Tuning a nanobody against a Lupinus S-protein homolog

Target, an S-protein homolog from Lupinus (possibly one domain of it): MMVGPRSHTLLFPLLLLVSLMGVSGGWWWDDFKYRHVYIKNGLDNGALLTFHCKSENKDDFGIKTLKSGEEFKFQFRPSFFTVTIFRCRFSWLEESHLFDIYDYSRDDLNCHDCYWSIMSDCPCRFDDDSHFYDICTFGYF

Starting nanobody: QVQLQESGGGLVQAGGSLRLSCAASGSISSNSVMTWYRQAPGKQREWVATMLSDGKKLYASSVEGRFTLSRDNAKNTVYLQMNSLKPEDTAVYYCNLMADFELYWGQGTQVTVSS

Structure prediction before any mutation:
């Protein structure tokens, strides 16, 4: 008895699609919706990094402090109706700088897991190809 | 606007103690972080200790075990209890506040530790 081409043809491509897109009960689509931002204290002089990040949507993660080499992570879902921006004030020693640690228009095509190192001269983003924090084309405001 | 005033500095012999105060005037958000820095003449400003908004306390390794932070929220004041003082602790001590997306600095208080 030959298996109908209608049922096997439709189910086989669909099962492949589900297998490629979904792993462990929908875990992948939750990650697909979320963006993750990682902020590392990369200051050369070993200074304590203190910062405060807020968004236009009144998200406020409070003031954070990182020792040299420590990292803070947060996550969010991008807004459907507005461009998501997280602006941070970074402080160390006598320095105070503003930078948009996440800007949907700037970042979403480049990273969904965005790793940043806060350095004295500029914020630098991790490059998946080089495995270094060497995307330093950004500036503090 | 917030203004910070340090007090409690002075001259003390090695092994002595001082308590510094950093009093904030004005309204302060509970989401604030207060940090002590110090600067000796001809040297870079260095981190001493930090009081986080949740009450967690961080200390530089050079002062850990000797210096203790405390807070009086009713007075908007953070204290730095400095015990077992050494000549190397001689500096101007500054308090710094991050609150309401802004940074504030005090004018500093001199601490001198004679040997």
């Amino acid at each position: 008895m030959m298996v109908g081409p209608r049922s096997h043809t439709l189910l086989f491509p669909l099962l492949l699609l589900v297998s490629l897109m979904g792993v462990s009960g929908g875990w992948w689509w939750d990650d697909f919706k979320y963006r993750h931002v990682y902020i590392k204290n990369g200051l050369d002089n070993g200074a304590l990094l203190t910062f405060h990040c807020k968004s236009e949507n009144k998200d406020d993660f409070g003031i954070k402090t990182l020792k040299s080499g420590e990292e803070f992570k947060f996550q969010f879902r991008p807004s459907f109706f507005t461009v998501t921006i997280f602006r941070c004030r970074f402080s160390w020693l006598e320095e105070s700088h503003l930078f948009d640690i996440y800007d949907y228009s700037r970042d979403d095509l480049n990273c969904h897991d965005c790793y940043w190192s806060i350095m004295s001269d500029c914020p630098c983003r991790f490059d998946d190809d080089s495995h270094f924090y060497d995307i330093c084309t950004f500036g503090y405001f | 606007q917030v203004q910070l005033q340090e007090s409690g500095g002075g001259l003390v012999q090695a092994g002595g103690s001082l308590r510094l105060s950093c009093a904030a005037s004005g309204s302060i958000s509970s989401n604030s972080v207060m940090t002590w820095y110090r600067q000796a003449p001809g040297k870079q400003r260095e981190w001493v200790a930090t009081m986080l908004s949740d009450g967690k306390k961080l200390y530089a390794s050079s002062v850990e075990g000797r210096f203790t932070l405390s807070r009086d929220n009713a007075k908007n004041t953070v204290y730095l209890q400095m015990n077992s003082l050494k000549p190397e602790d001689t500096a101007v001590y500054y308090c710094n506040l991050m609150a309401d997306f802004e940074l504030y600095w005090g004018q500093g208080t001199q601490v001198t530790v004679s040997s």

The target site centres on strands carrying Thr50 to Lys54 and Arg87 to Ser91, together with loop residues such as Leu48, Ile63, Leu93 and Glu94. The binder meets the strands with CDR3, Ile63 with CDR1 and CDR3, and the other three loop residues with its framework. Numbering is sequential along each chain and follows no antibody scheme. Every structure and effect here is computed, and none is measured.

1. Problem: Is N31I, in CDR1, an improvement over the starting design? Solution: No, it is a predicted step backward. Binder Asn31 hydrogen-bonds to the backbone of target Ile63, whereas isoleucine can only rest against that residue. Binder Leu103 also loses touch with target Arg89. Nonpolar contact seems a poor substitute for the hydrogen bond.

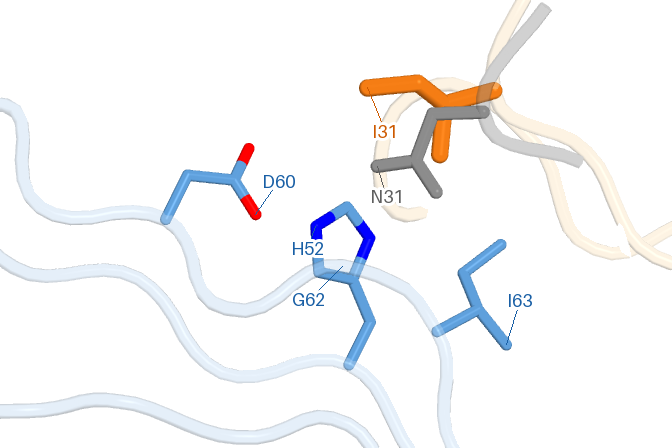
N31I near target His52, Asp60, Gly62 and Ile63, with the old side chain gray, the new one orange and the target residues blue. The close-ups each come from a single predicted structure, whose polar contacts are dashed; the discussion ignores those that don't recur across predictions.

2. Problem: Say we engineer M98W+F101T into CDR3. Gain, loss, or no real change? Solution: A large predicted loss. Binder Met98 lies against target Thr50, Phe51, Ile63 and Arg89, while Phe101 covers target His52, Lys54, Arg87 to Arg89 and Leu98. The candidate cannot be placed reliably. Crowding by tryptophan or lost coverage with threonine could each be responsible.

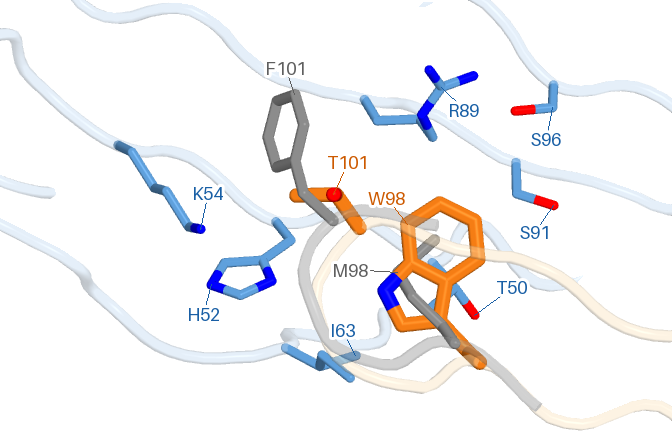
M98W+F101T with target Thr50, His52, Lys54, Ile63 and Arg89.

3. Problem: Briefly describe the binding consequence of V33Y, in CDR1. Solution: Steep predicted decline. Binder Val33 makes a hydrophobic contact with target Ile63, and with tyrosine no dependable binding arrangement emerges. The ring may be too bulky for this spot.

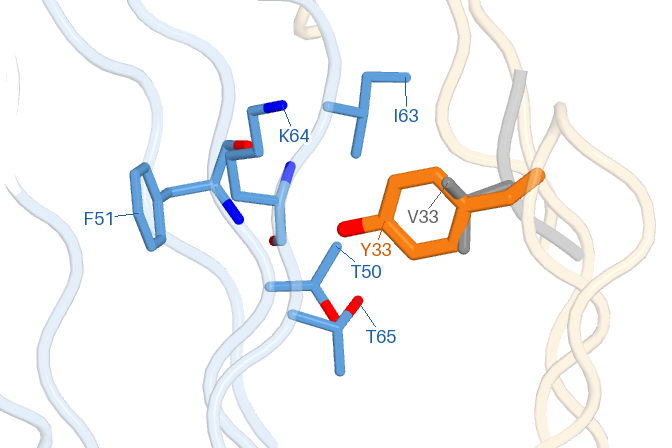
V33Y laid onto the earlier design's pose, with target Thr50, Ile63 and Thr65.

4. Problem: Would you keep L52K+F101D or drop it? Solution: Drop it; modelled binding suffers badly. Binder Leu52, in CDR2, only grazes target Thr65, while binder Phe101 is deeply engaged. The candidate's placement is uncertain. Putting a charge where the ring sits is plausibly costly, though the lysine may contribute.

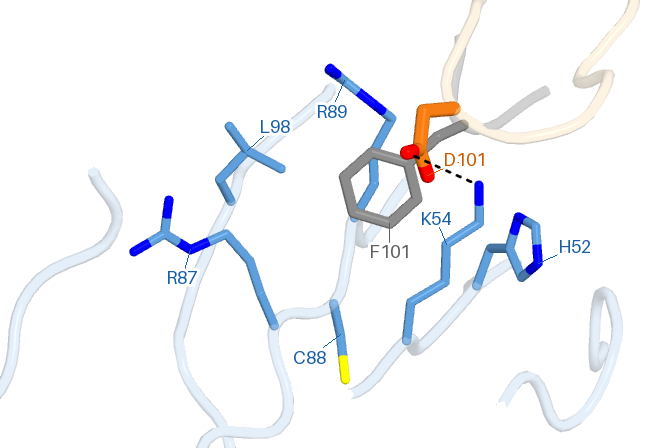
F101D with target His52, Lys54, Arg87 and Arg89.

5. Problem: Does V33R+F101D push affinity up or down? Solution: Far down, by prediction. Charges replace two hydrophobic binder residues, one on target Ile63 and one on the strands, and no convincing complex results. Aspartate might seem suited to target Lys54, Arg87 and Arg89, but their long side chains also offer nonpolar surface. Neither swap's share is isolated.

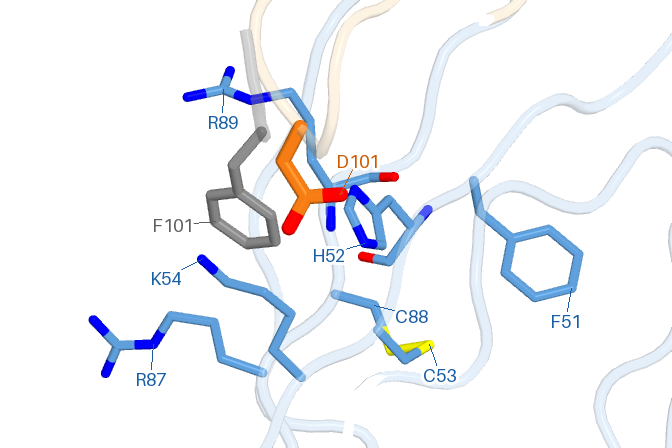
F101D laid onto the earlier design's pose, with target His52, Lys54, Arg87 and Arg89.

6. Problem: Would dropping the CDR3 swap L103V mean missing a better binder? Solution: Yes, it is predicted to bind better and becomes the running best. Binder Leu103 touches target Arg89, Ser91 and Ser96, and valine keeps only Arg89. However, binder Val33 now reaches target Thr50, binder Leu52 settles against target Thr65, and binder Tyr37 hydrogen-bonds to the backbone of target Leu93. The shorter side chain may let the whole nanobody seat better.

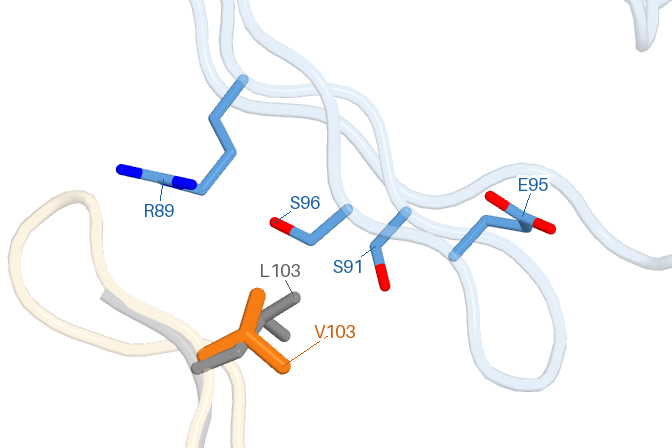
L103V with target Arg89, Ser91 and Ser96.

7. Problem: Is M98I an improvement over the running best? Solution: No, it is a long step backward in predicted binding. Of methionine's target partners, Thr50, Phe51, Ile63 and Arg89, isoleucine retains only Thr50. Binder Val33 loses target Thr50, and binder Glu102 loses its salt bridge to target Arg89. The shorter, branched side chain probably lacks the necessary reach.

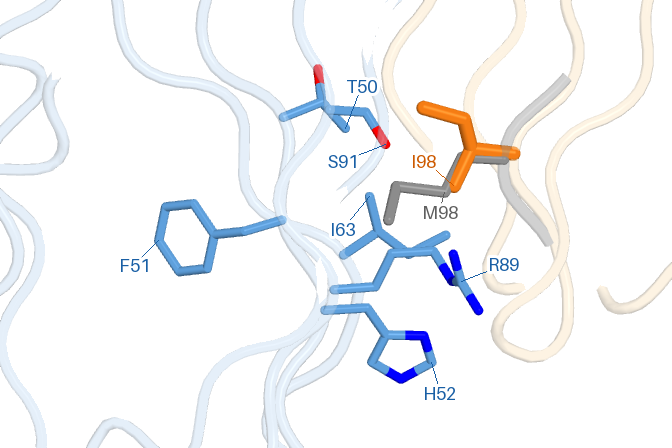
M98I with target Thr50, Phe51, Ile63 and Arg89.

8. Problem: Say we introduce V103T. Gain, loss, or no real change? Solution: A predicted loss. The binder trades valine's contact with target Arg89 for a hydrogen bond to target Ser96, and binder Met98 picks up target His52. Threonine and valine are similar in shape, so the cost may lie in stripping water from the hydroxyl.

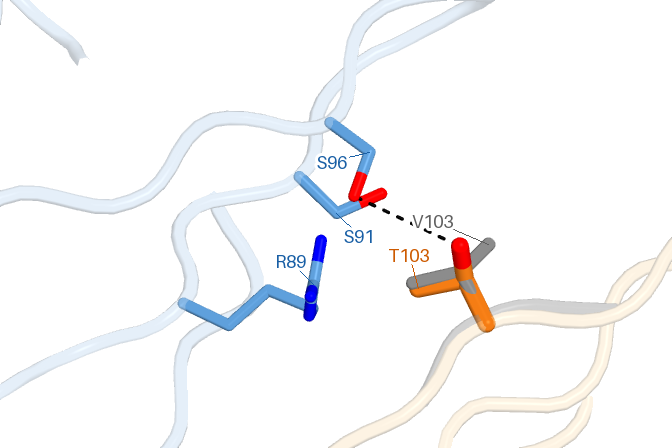
V103T with target Arg89, Ser91 and Ser96.

9. Problem: Describe the predicted binding consequence of M98F. Solution: Improvement. Phenylalanine keeps all of methionine's partners and adds target His52 and Ser91. A broad, flat ring apparently spans the strands better than methionine or isoleucine. M98F joins L103V in the running best.

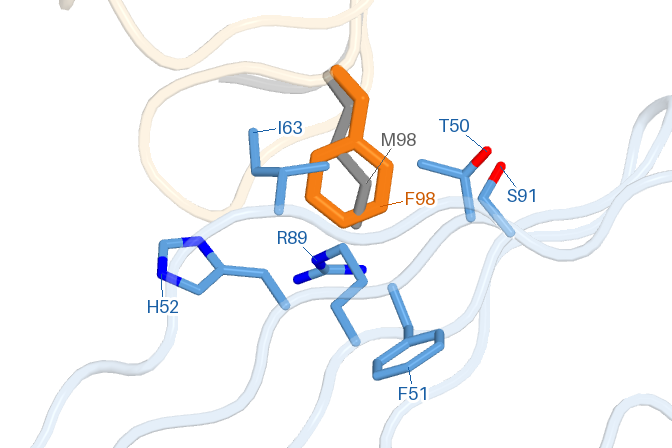
M98F with target Thr50, Phe51, His52, Ile63, Arg89 and Ser91.

10. Problem: Would you keep A99Q, in CDR3, or drop it? Solution: Either way; predicted binding hardly shifts. Alanine and glutamine both merely brush target Ile63, so the longer side chain seems to find nothing useful. The running best retains Ala99.

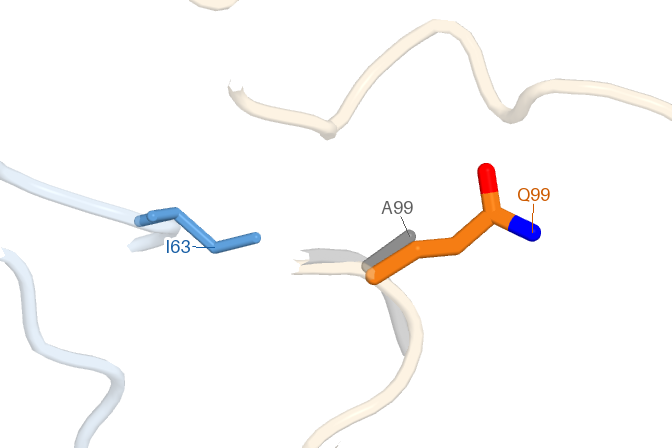
A99Q with target Ile63.

11. Problem: In your opinion, does F101Y+E102Y push affinity up or down? Solution: Down, as modelled. Binder Tyr101 adds hydrogen bonds with target His52 and Arg87 but stops packing against target Arg89, although the backbone bond there survives. Binder Tyr102 only skims that arginine, where Glu102 forms a salt bridge. Losing the charge pair may outweigh the new bonds, but the swaps are not separated.

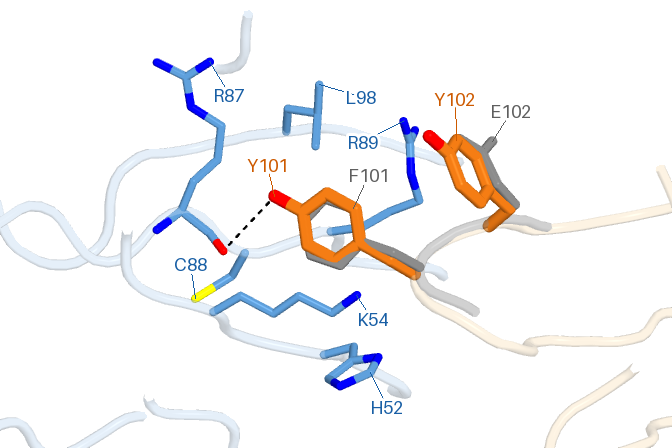
F101Y+E102Y with target His52, Lys54, Arg87 and Arg89.

12. Problem: Would dropping V33M+F101Q mean missing a better binder? Solution: No, predicted binding declines sharply. Binder Met33 keeps valine's contacts with target Thr50 and Ile63. Binder Gln101 adds hydrogen bonds to the backbone of target His52 and Arg87 but gives up packing against target Arg87, Cys88 and Leu98. Elsewhere, binder Asn31 meets target Gly62, binder Asp100 pairs with target Lys54, and binder Trp105 leaves target Leu93. Lost nonpolar contact may dominate, though neither swap can be singled out.

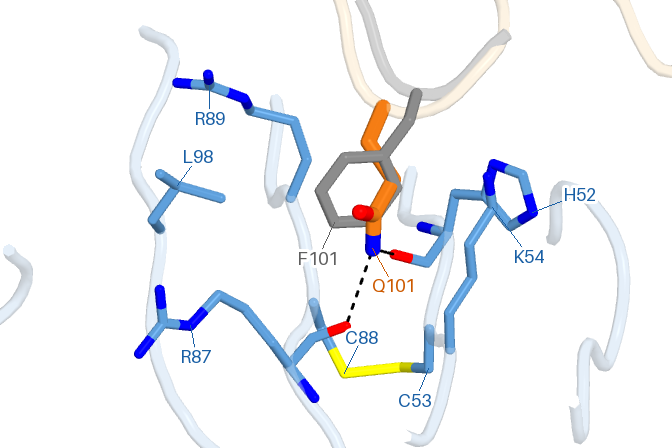
F101Q with target His52, Lys54, Arg87, Cys88 and Leu98.

13. Problem: Is I28V+F101M an improvement over the running best? Solution: Yes, a predicted improvement, and both swaps carry forward. Binder position 28, in CDR1, has no lasting target contact before or after. Met101 still lies against target His52, Lys54, Arg87 and Cys88, though no longer Arg89 or Leu98, and its backbone now bonds to target His52 as well as Arg89. Binder Asp100 gains a salt bridge to target Lys54. Flexible methionine may let the loop settle while staying nonpolar, but credit belongs to the pair.

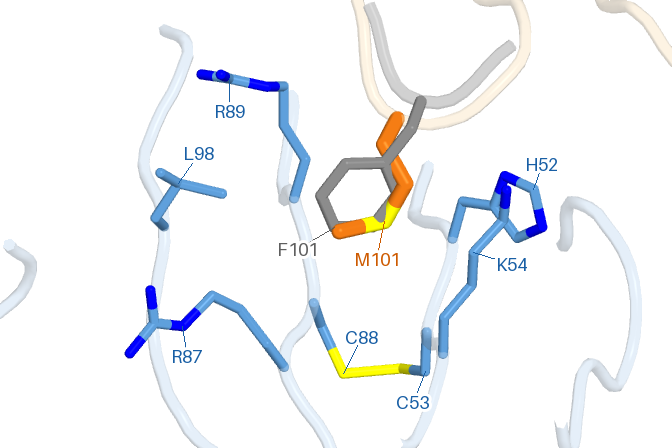
F101M with target His52, Lys54, Arg87, Cys88 and Arg89.

14. Problem: Say we engineer M101N into the binder. Gain, loss, or no real change? Solution: A large predicted loss. Asparagine keeps only the backbone bond to target Arg89. Methionine's packing and its bond to target His52 vanish, as does the bridge from binder Asp100 to target Lys54. A short polar side chain seems unable to fill this space.

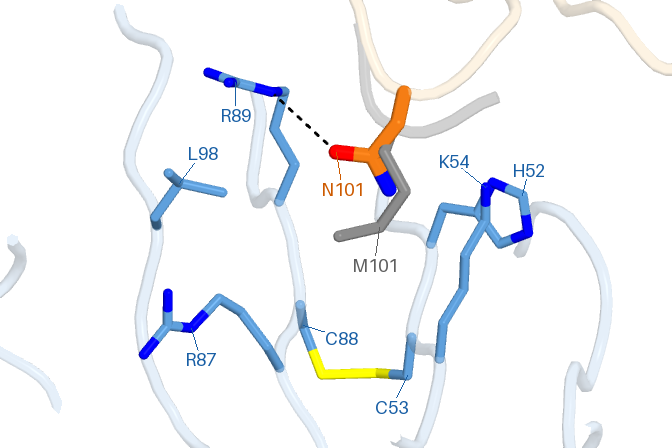
M101N with target His52, Lys54, Arg87 and Arg89.

15. Problem: Briefly describe the binding consequence of V33F. Solution: Steep predicted decline. Phenylalanine keeps valine's target partners, Thr50 and Ile63, and adds Lys64 and Thr65, so the contacts alone do not explain the result. As with tyrosine, bulk here may disturb how the binder sits.

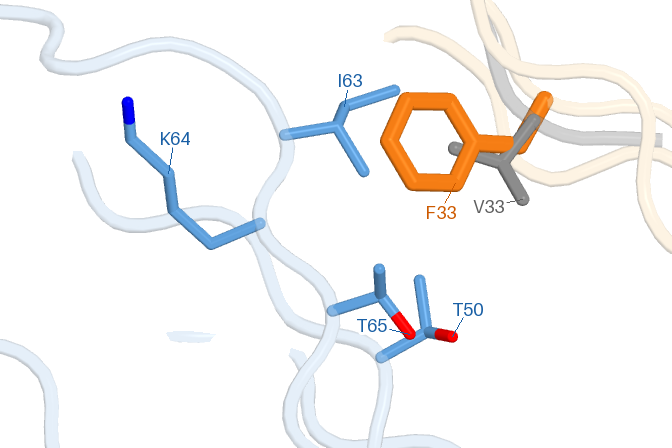
V33F with target Thr50, Ile63, Lys64 and Thr65.

The best design overall carries I28V+M98F+F101M+L103V. Its interface is modelled with confidence, and its predicted binding is far better than that of the start.

Final nanobody: QVQLQESGGGLVQAGGSLRLSCAASGSVSSNSVMTWYRQAPGKQREWVATMLSDGKKLYASSVEGRFTLSRDNAKNTVYLQMNSLKPEDTAVYYCNLFADMEVYWGQGTQVTVSS

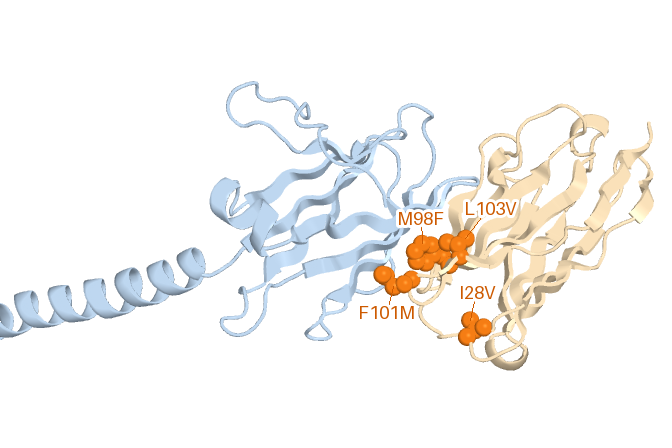
The whole final complex, with the target pale blue, the binder pale orange and the side chains that differ from the start as orange spheres.

For this target, the predictions favor a CDR3 that lays nonpolar side chains across the strands. Binder position 98 does best with phenylalanine. Position 101 suits a sizeable hydrophobic residue, methionine in the best design, with its backbone bonded to target His52 and Arg89. On either side, binder Asp100 and Glu102 pair with target Lys54 and Arg89. Small, nonpolar valine is favored at binder positions 33 and 103, although Val103 is not among the final design's main contacts. Framework residues Tyr37, Arg45 and Trp47, never varied, hold target Leu93, Glu94 and Leu48 respectively.

In the binder, the predictions disfavor aromatic rings at 33, isoleucine at 31 or 98, threonine at 103 and asparagine at 101. Other polar residues at 101 and removal of the charge at 102 also fare poorly, though only ever alongside another swap. Extra contacts or hydrogen bonds do not ensure better predicted binding; the fit of the whole interface appears to matter more.